# Reading an Interface: A Nanobody Against Diadenosine Tetraphosphate Hydrolase

The target is diadenosine tetraphosphate hydrolase, an enzyme that breaks down the nucleotide diadenosine tetraphosphate. The binder is a nanobody, a single antibody domain that makes contact mainly through three loops, CDR1, CDR2 and CDR3. Both structures and binding outcomes here are computed from models of the complex, not measured.

Target: MATLFTKIIEGEIPGRFVWSDETCVAFLTIEPLTDGHTMVVPRAEIEQWTDADEQTWTHLQRVAGTIGRAQQAEWEAPRVGMLLEGFLVPHLHIHTWPAFSPDDFDPHAPMRDVTDERFDESAERLRSRLRADGHGDHVPGPGPLPA

Starting nanobody: QVQLQESGGGLVQAGGSLTLSCAVSGLNLSIYIMGWFRQAPGKEREFVAAINWFDGKTYYTDSVKGRFTISRDNAKNTVFLQMNSLKPEDTAVYYCAARGVLSLFGYGEEGGYRYWGQGTQVTVSS

Predicted complex (target, then binder):
């Protein structure tokens, strides 16, 4: 059975994508710690990061770094958080988010009541920054990924 | 607007059975975990059971394992709690709740649940 994240990648479940390449995608979480909180996800159904082969793992880290630098620049954040967890969705995902203080590293304090409009705005801010950073070939528009 | 509406509570004798239902509107349940919590008089609200809507994986507190079954009906956006072999200690208000599957809270942690029903009373007489 395909994972939840495979269903999002295939367009069966909606996602706000900011990155797509042959190896991975990235899209916003709906449980953000801060605006722009993103997950980098391999297309291959790898359960946890310790199962990834070296080539895939290196590529995911490179993409997470690219997104993290864009997050830092766009939100003018002093830091970018990074987290791997995976207990409830068994498909590798690297969290990255703009962080303004240690309080933004509390997983028990996600943002509340974030509107669809705010999510859409955050996604487009990150897409625009990634395009400006020279990654436009990997930045999808809003809506489902092309087949 | 998100709504969670419990039903099926009532008075039942020890050893009996009840089925609770929770109808959900306003959420795309495929990205949520649905849970049941209960609160007995004078006690803190406690986790009972949860189901990941996407894959159907279920979780139970130890005291209800083997007696309670959580399930879902995708077509009706409804979660159920089948309660068998009821004991007086199961007397409580039962709450349906929803949390995002991407939340970093544990599945049994009350603080991760953003949406709550009003509760339905279950009373088990000896």
């Amino acid at each position: 059975m395909a994972t939840l994240f495979t269903k999002i990648i295939e367009g069966e479940i909606p996602g706000r994508f900011v990155w797509s390449d042959e190896t991975c995608v990235a899209f916003l979480t709906i449980e953000p710690l801060t605006d722009g909180h993103t997950m980098v996800v391999p297309r291959a159904e790898i359960e946890q990061w310790t199962d990834a082969d070296e080539q895939t793992w290196t590529h995911l880290q490179r993409v997470a770094g690219t997104i993290g630098r864009a997050q830092q620049a766009e939100w003018e954040a002093p830091r970018v958080g990074m987290l791997l967890e995976g207990f409830l969705v068994p498909h590798l995902h690297i969290h990255t988010w703009p962080a303004f203080s240690p309080d933004d590293f509390d997983p028990h304090a996600p943002m509340r009541d974030v509107t669809d409009e705010r999510f859409d705005e955050s996604a487009e801010r990150l897409r625009s920054r990634l395009r400006a950073d020279g990654h436009g070939d990997h930045v999808p528009g809003p809506g489902p990924l092309p087949a | 607007q998100v709504q969670l509406q419990e039903s099926g509570g009532g008075l039942v004798q020890a050893g009996g059975s009840l089925t609770l239902s929770c109808a959900v509107s306003g959420l795309n349940l495929s990205i949520y975990i649905m849970g049941w919590f209960r609160q007995a008089p004078g006690k803190e609200r406690e986790f009972v059971a949860a189901i990941n809507w996407f894959d159907g994986k279920t979780y139970y507190t130890d005291s209800v394992k083997g007696r309670f079954t959580i399930s879902r009906d995708n077509a009706k956006n409804t979660v159920f709690l089948q309660m068998n072999s009821l004991k007086p200690e199961d007397t409580a208000v039962y709450y349906c709740a929803a949390r995002g599957v991407l939340s970093l809270f544990g599945y049994g942690e009350e603080g991760g649940y953003r949406y709550w029903g009003q509760g339905t009373q279950v009373t088990v007489s000896s």

Residue numbers run sequentially along each chain as shown.

In the starting model, CDR1 places Ile31 against target Leu4 and Ile30, and Ile33 against target Leu88. From CDR2, Phe54 covers target Thr3, Leu4 and Lys7. CDR3 supplies the rest: Val101 meets target Val89, Leu102 lies among target Phe5, Thr29 and Met39, Leu104 touches target Leu83, Glu85 and Pro107, and Phe105 sits on target His108. The backbone of Gly111 hydrogen-bonds to target Arg112, while binder Arg114 lies close to that same arginine, like charge near like.

Each variant below is built on the current lead, the best design so far.

## 1. Leu102 to Trp, Phe105 to Leu

Both mutations are in CDR3. Leu102 sits in the pocket of target Phe5, Thr29 and Met39, and Phe105 rests on target His108.

Predicted binding is essentially unchanged, so the starting design stays the current lead. Trp102 reaches further, adding target Leu4, Ile8 and Ile30 and a hydrogen bond to Thr29. Leu105 touches Pro107 and His108. Binder Leu104, however, leaves target Leu83 and Glu85, which may offset the gains.

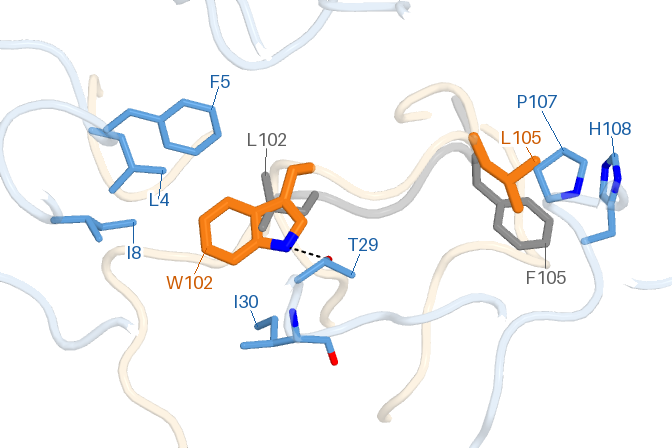
Leu102 to Trp and Phe105 to Leu, with target Leu4, Phe5, Ile8, Thr29, Ile30, Pro107 and His108; old side chains are gray, new ones orange and target residues blue. Dashes in these pictures mark polar contacts in a single prediction; the discussion ignores those that don't recur across predictions.

## 2. Asn52 to Ile, Phe54 to Ser

This variant alters CDR2. Asn52 makes only slight contact with target Leu88, while Phe54 covers target Thr3, Leu4 and Lys7.

It ranks worse, and the lead stands. Neither new side chain is placed with confidence. Serine is small and polar, so it probably cannot replace the greasy surface that phenylalanine offers Leu4.

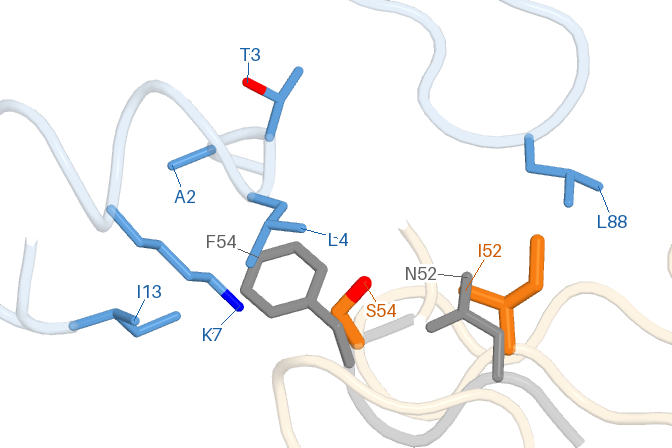
Asn52 to Ile and Phe54 to Ser, with target Ala2, Thr3, Leu4, Lys7, Ile13 and Leu88.

## 3. Ile31 to Leu, Ser103 to Asn, Phe105 to Ala

Ile31 in CDR1 touches target Leu4 and Ile30. In CDR3, Ser103 grazes target Glu31 and Leu88, and Phe105 sits on target His108.

The variant comes out ahead in the prediction, and all three mutations carry forward into a new current lead. Leu31 keeps both of its neighbors, Asn103 now packs against Glu31 and hydrogen-bonds to it, and Ala105 makes only light contact with Pro107 and His108. The new polar pairing at Glu31 is a plausible contributor, though the mutations are not separated.

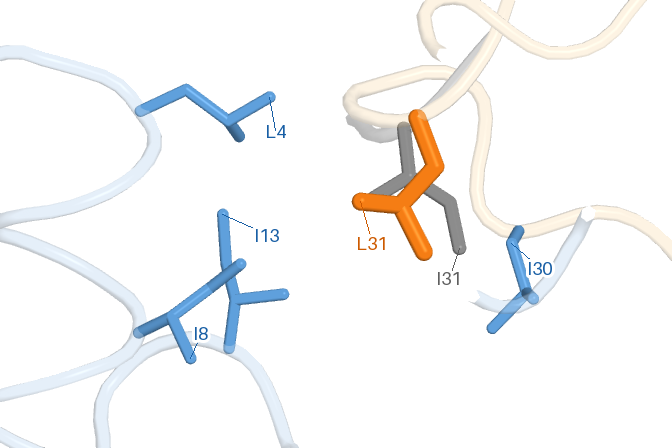
Ile31 to Leu, with target Leu4, Ile8, Ile13 and Ile30.

## 4. Leu102 to Asp, Gly111 to Glu

In the current lead, Leu102 contacts target Phe5 and Met39, and Gly111 lightly touches target His108.

This pair is predicted to boost binding, and both mutations join the lead. Asp102 hydrogen-bonds to Thr29 and to the backbone of Ile30 while still touching Met39. Glu111 packs on His108, and its backbone bonds to Arg112. Binder Arg114 loses a salt bridge with target Asp113. An acidic side chain can pair with polar Thr29 as leucine cannot, which probably helps.

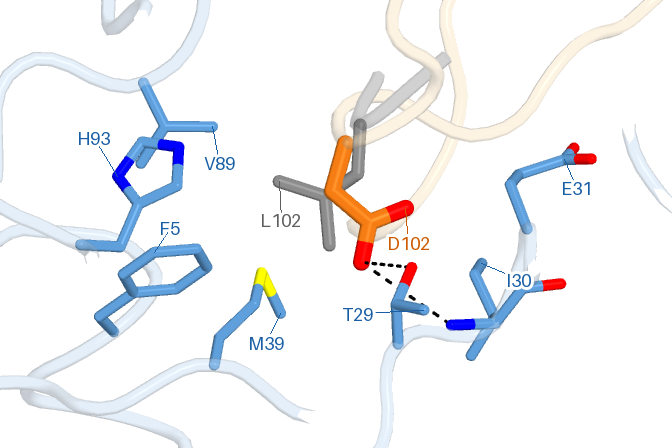
Leu102 to Asp, with target Phe5, Thr29, Ile30, Glu31, Met39, Val89 and His93.

## 5. Asn28 to Ile, Ser30 to Glu, Ile33 to Leu

All three mutations fall in CDR1. Asn28 brushes target Ile13 and Pro14, Ser30 brushes Leu4 and Ile13, and Ile33 packs on Leu88.

The variant ranks better, and its three mutations enter the current lead. Ile28 settles on Pro14, and Glu30 rests against Ile13. Leu33 only grazes Leu88, but binder Tyr59 now covers that residue as Val101 moves off it. A hydrophobic side chain beside Pro14 is a likely benefit, although the three changes arrive together.

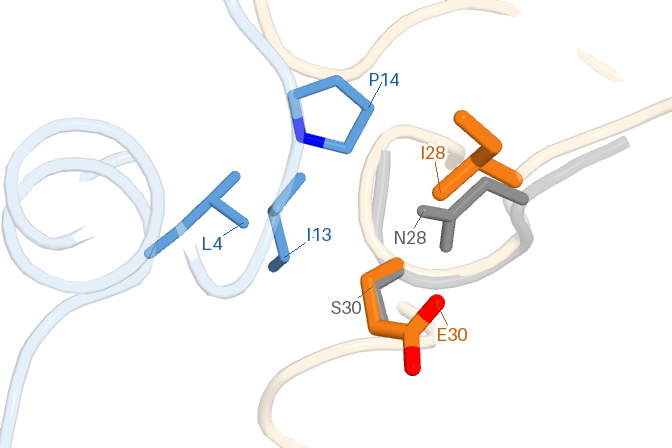
Asn28 to Ile and Ser30 to Glu, with target Leu4, Ile13 and Pro14.

## 6. Val101 to Ala, Asn103 to Arg, Arg114 to Met

In CDR3, Val101 packs on target Val89, Asn103 lies against target Glu31, and binder Arg114 forms a salt bridge with that same glutamate.

Predicted binding is greatly reduced, and the lead is kept. Arg103 makes its own salt bridge with Glu31 and touches Pro110, while Met114 moves onto Pro110 and Arg112. Ala101 only grazes Leu88 and Val89, and Tyr59 leaves Leu88. Alanine's smaller hydrophobic surface may contribute, but the contacts do not fully explain so large a drop.

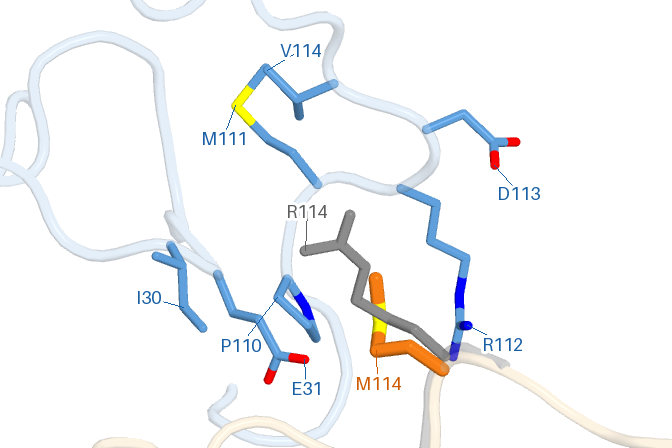
Arg114 to Met, with target Ile30, Glu31, Pro110, Met111, Arg112, Asp113 and Val114.

## 7. Lys57 to Arg, Glu109 to Ser

Lys57 in CDR2 has no steady contact with the target. Glu109 in CDR3 packs on target His108 and hydrogen-bonds to it.

The variant ranks level with the current lead, which stays in place. Arg57 just reaches target Phe87, and Ser109 keeps only a light touch on His108. Binder Ala105 now packs on His108, perhaps making up for some of the lost contact.

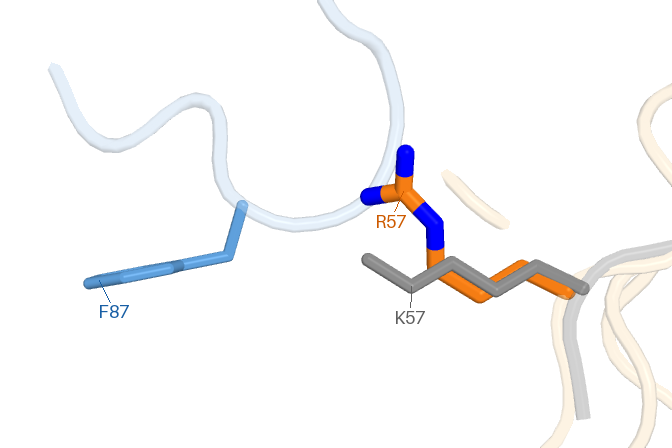
Lys57 to Arg, with target Phe87.

## 8. Tyr32 to Asp, Asp102 to Phe, Arg114 to Tyr

Tyr32 in CDR1 lies on target Ile30. In CDR3, Asp102 hydrogen-bonds to Thr29 and touches Met39, while binder Arg114 holds its salt bridge with Glu31.

This variant falls far behind in the prediction, so the lead is retained. None of the three new side chains is confidently placed, leaving no contacts to interpret. A charged aspartate is probably a poor partner for hydrophobic Ile30.

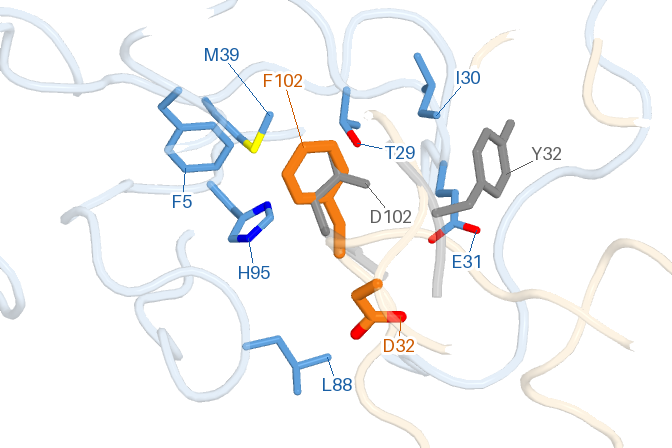
Tyr32 to Asp and Asp102 to Phe, with target Phe5, Thr29, Ile30, Glu31, Met39, Leu88 and His95.

## 9. Arg99 to His, Gly100 to Ser

At the start of CDR3, Arg99 lightly touches target Glu31 and Leu88, and the backbone of Gly100 hydrogen-bonds to Glu31.

Predicted binding is reduced, and the lead does not change. His99 grazes only Leu88. Ser100 packs on Glu31 without the backbone hydrogen bond, a loss that may matter. Elsewhere, Asp102 gains contact with Ile30 and Glu31, but Tyr59 leaves Leu88.

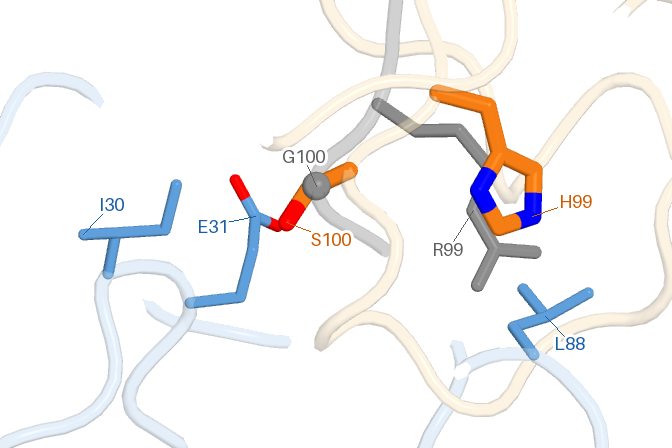
Arg99 to His and Gly100 to Ser, with target Ile30, Glu31 and Leu88.

## 10. Ile28 to His, Asn103 to Leu

Ile28 in CDR1 packs on target Pro14, and Asn103 in CDR3 packs on target Glu31.

The variant ranks worse than the current lead, which remains. Yet His28 still covers Pro14, Leu103 touches both Glu31 and Pro110, and Ala105 gains Pro107. Contacts are kept or added, so they do not explain the result.

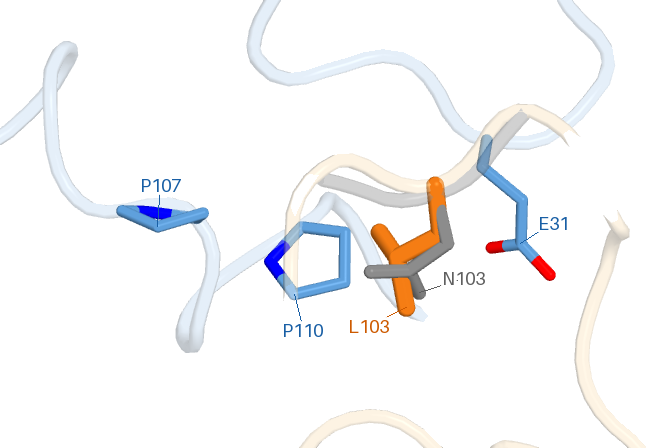
Asn103 to Leu, with target Glu31, Pro107 and Pro110.

## 11. Gly100 to His, Asp102 to Tyr, Glu111 to Asp

Gly100 offers its backbone hydrogen bond to target Glu31, Asp102 bonds to Thr29, and Glu111 packs on His108 with a backbone bond to Arg112.

The prediction puts this variant behind, and the lead holds. His100 covers Ile30 and Glu31, Tyr102 spreads over Phe5, Thr29, Ile30, Glu31 and Met39, and Asp111 hydrogen-bonds to His108. Glu30 even gains a salt bridge with target Lys7. But Leu31 and Tyr32 leave Ile30, and Ile28 leaves Pro14, perhaps displaced by the larger CDR3 side chains.

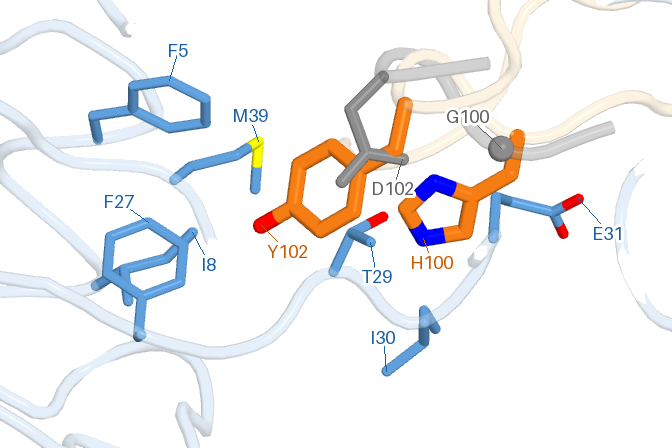
Gly100 to His and Asp102 to Tyr, with target Phe5, Ile8, Phe27, Thr29, Ile30, Glu31 and Met39.

## 12. Gly100 to Arg, Asn103 to Val, Arg114 to His

All three old residues engage target Glu31: Gly100 through its backbone, Asn103 by packing, and binder Arg114 through a salt bridge.

Binding is predicted to diminish sharply, so the lead is unchanged. Arg100 lies on Ile30 and Glu31, Val103 stays on Glu31, and His114 turns to Arg112 and Asp113, hydrogen-bonding to the latter. Leu31 and Tyr32 again lose Ile30, possibly because the long Arg100 takes their space.

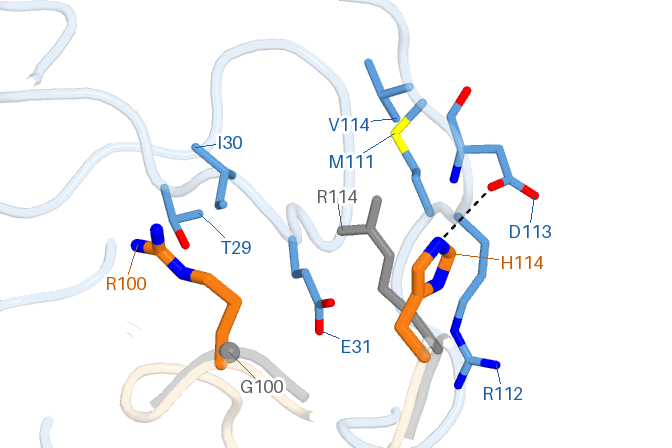
Gly100 to Arg and Arg114 to His, with target Thr29, Ile30, Glu31, Met111, Arg112, Asp113 and Val114.

## 13. Asn52 to Pro, Asp102 to Asn, Asn103 to Arg

The Asn52 side chain now hydrogen-bonds to the backbone of target Leu88. Asp102 bonds to Thr29, and Asn103 packs on Glu31.

The variant ranks far worse, and the lead stays. Pro52 has no steady contact, Asn102 touches only Met39, and Arg103 merely grazes Glu85. Phe54 shifts from Thr3 and Lys7 toward Val89, while Leu33 gains Leu88. Proline's side chain cannot form the hydrogen bond that Asn52 makes, one likely part of the loss.

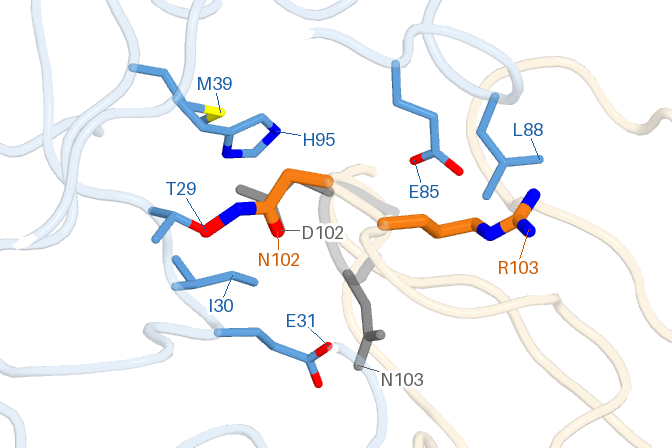
Asp102 to Asn and Asn103 to Arg, with target Thr29, Ile30, Glu31, Met39, Glu85, Leu88 and His95.

## 14. Leu31 to Phe, Phe54 to Leu, Arg114 to Leu

Leu31 touches target Leu4, Ile13 and Ile30, Phe54 covers Thr3, Leu4 and Lys7, and binder Arg114 pairs with Glu31.

Predicted binding barely moves, and the current lead is retained. Phe31 adds Ile8 to its contacts, and Leu54 keeps Leu4 and Lys7. Leu114 packs on Glu31, Pro110 and Arg112, with a backbone hydrogen bond to Arg112. The added hydrophobic contact may balance the lost salt bridge.

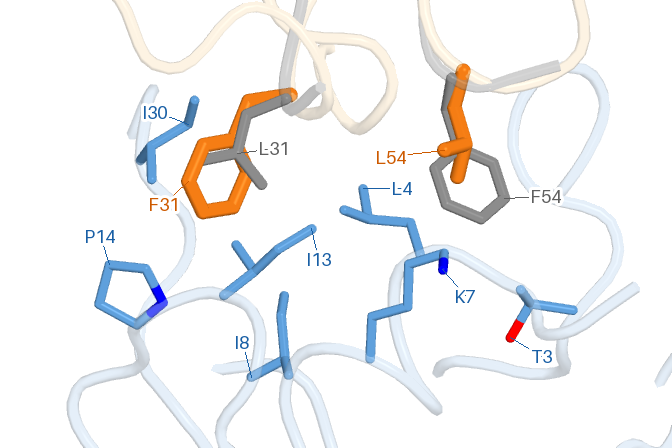
Leu31 to Phe and Phe54 to Leu, with target Thr3, Leu4, Lys7, Ile8, Ile13, Pro14 and Ile30.

## 15. Leu33 to Asn, Phe54 to Leu, Gly100 to Tyr

Leu33 grazes target Leu88, Phe54 covers Thr3, Leu4 and Lys7, and the Gly100 backbone bonds to Glu31.

The variant comes out behind in the prediction, leaving the lead as it was. Asn33 loses steady contact, Leu54 keeps Leu4 and Lys7, and Tyr100 lies on Ile30 and Glu31. Asn52 and Tyr59 let go of Leu88, and Tyr32 leaves Ile30. Asp102 finds Val89 and a hydrogen bond to His93, but sits near Glu85, where like charges probably repel.

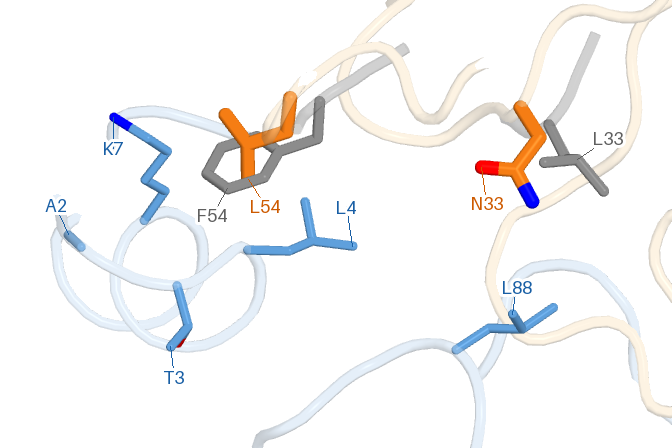
Leu33 to Asn and Phe54 to Leu, with target Ala2, Thr3, Leu4, Lys7 and Leu88.

## 16. Phe54 to Ile, Arg99 to Pro, Asp102 to Gly

Phe54 covers target Thr3, Leu4 and Lys7, Arg99 lightly touches Glu31 and Leu88, and Asp102 hydrogen-bonds to Thr29.

A large fall in predicted binding follows, and the lead remains. The model gives no reliable placement for any of the three new residues. Glycine has no side chain with which to replace Asp102's contacts, which may be part of the cause.

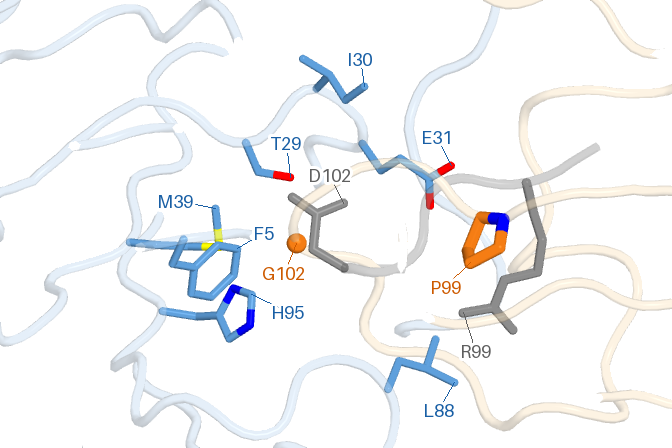
Arg99 to Pro and Asp102 to Gly, with target Phe5, Thr29, Ile30, Glu31, Met39, Leu88 and His95.

## 17. Phe54 to Leu, Gly100 to Asn, Asp102 to Thr

Phe54 again covers target Thr3, Leu4 and Lys7, the Gly100 backbone bonds to Glu31, and Asp102 bonds to Thr29.

This variant ranks worse, so the lead is kept. Thr102 preserves the hydrogen bond to Thr29 and touches Phe5 and Met39, and Leu54 holds Leu4 and Lys7. Asn100 packs on Ile30 and Glu31, but Leu31 and Tyr32 lose Ile30. Adding a side chain at position 100 may again crowd CDR1.

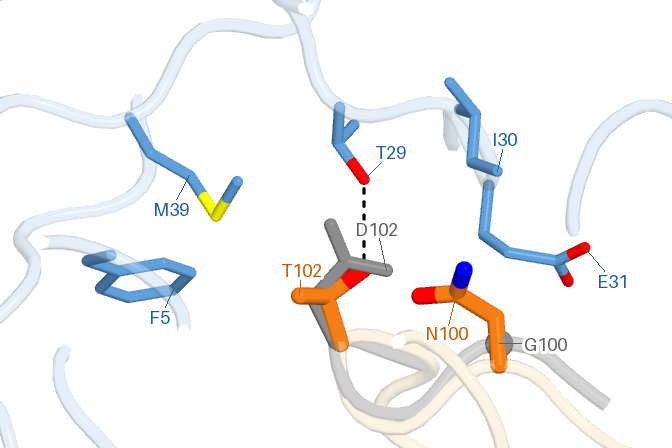
Gly100 to Asn and Asp102 to Thr, with target Phe5, Thr29, Ile30, Glu31 and Met39.

## The overall best design

The best design is the lead set by variant 5, predicted to bind far better than the start. It carries Ile28, Glu30, Leu31, Leu33, Asp102, Asn103, Ala105 and Glu111.

Final nanobody: QVQLQESGGGLVQAGGSLTLSCAVSGLILELYLMGWFRQAPGKEREFVAAINWFDGKTYYTDSVKGRFTISRDNAKNTVFLQMNSLKPEDTAVYYCAARGVDNLAGYGEEEGYRYWGQGTQVTVSS

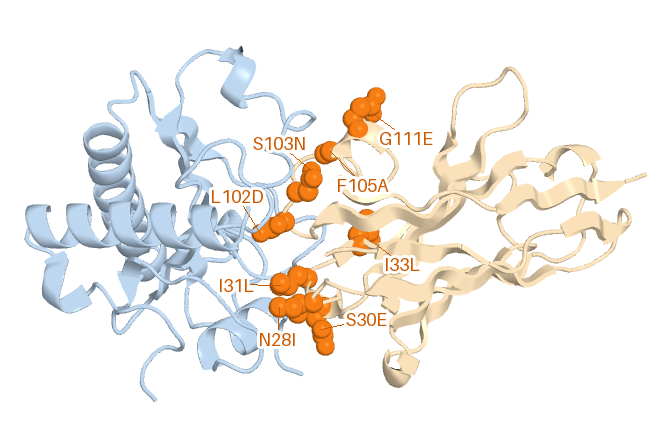
The whole final complex, with the target pale blue, the binder pale orange and the side chains that differ from the start shown as orange spheres.

## What this target wants from a binder

The predictions favor a hydrophobic CDR1 surface against target Leu4, Ile13, Pro14 and Ile30. Leucine serves well at 31, and phenylalanine is tolerated there. Isoleucine at 28 and tyrosine at 32 belong to the best design, though their replacements were tried only alongside other changes.

In CDR2, position 54 needs a sizeable hydrophobic side chain over Leu4 and Lys7. Phenylalanine is the safe choice; leucine keeps much of the contact and costs nothing in one combination. Asparagine at 52 is favored for its hydrogen bond to the Leu88 backbone, and both replacements appear in weaker designs.

In CDR3, glycine at 100 is the most consistent lesson: five different replacements all lose its backbone bond to Glu31, and all rank worse, though never alone. Aspartate at 102 suits Thr29, and no later substitution improves on it. Asparagine at 103 looks better than arginine, leucine or valine, again always in company. A large aromatic at 105 appears unnecessary.

The salt bridge from binder Arg114 to Glu31 looks useful but not essential, since leucine is tolerated in one combination. Position 109 also has some freedom. What to avoid, on these predictions, is bulk at 100, a small polar residue at 54, and trust in contact alone: several variants gain contacts and still rank worse.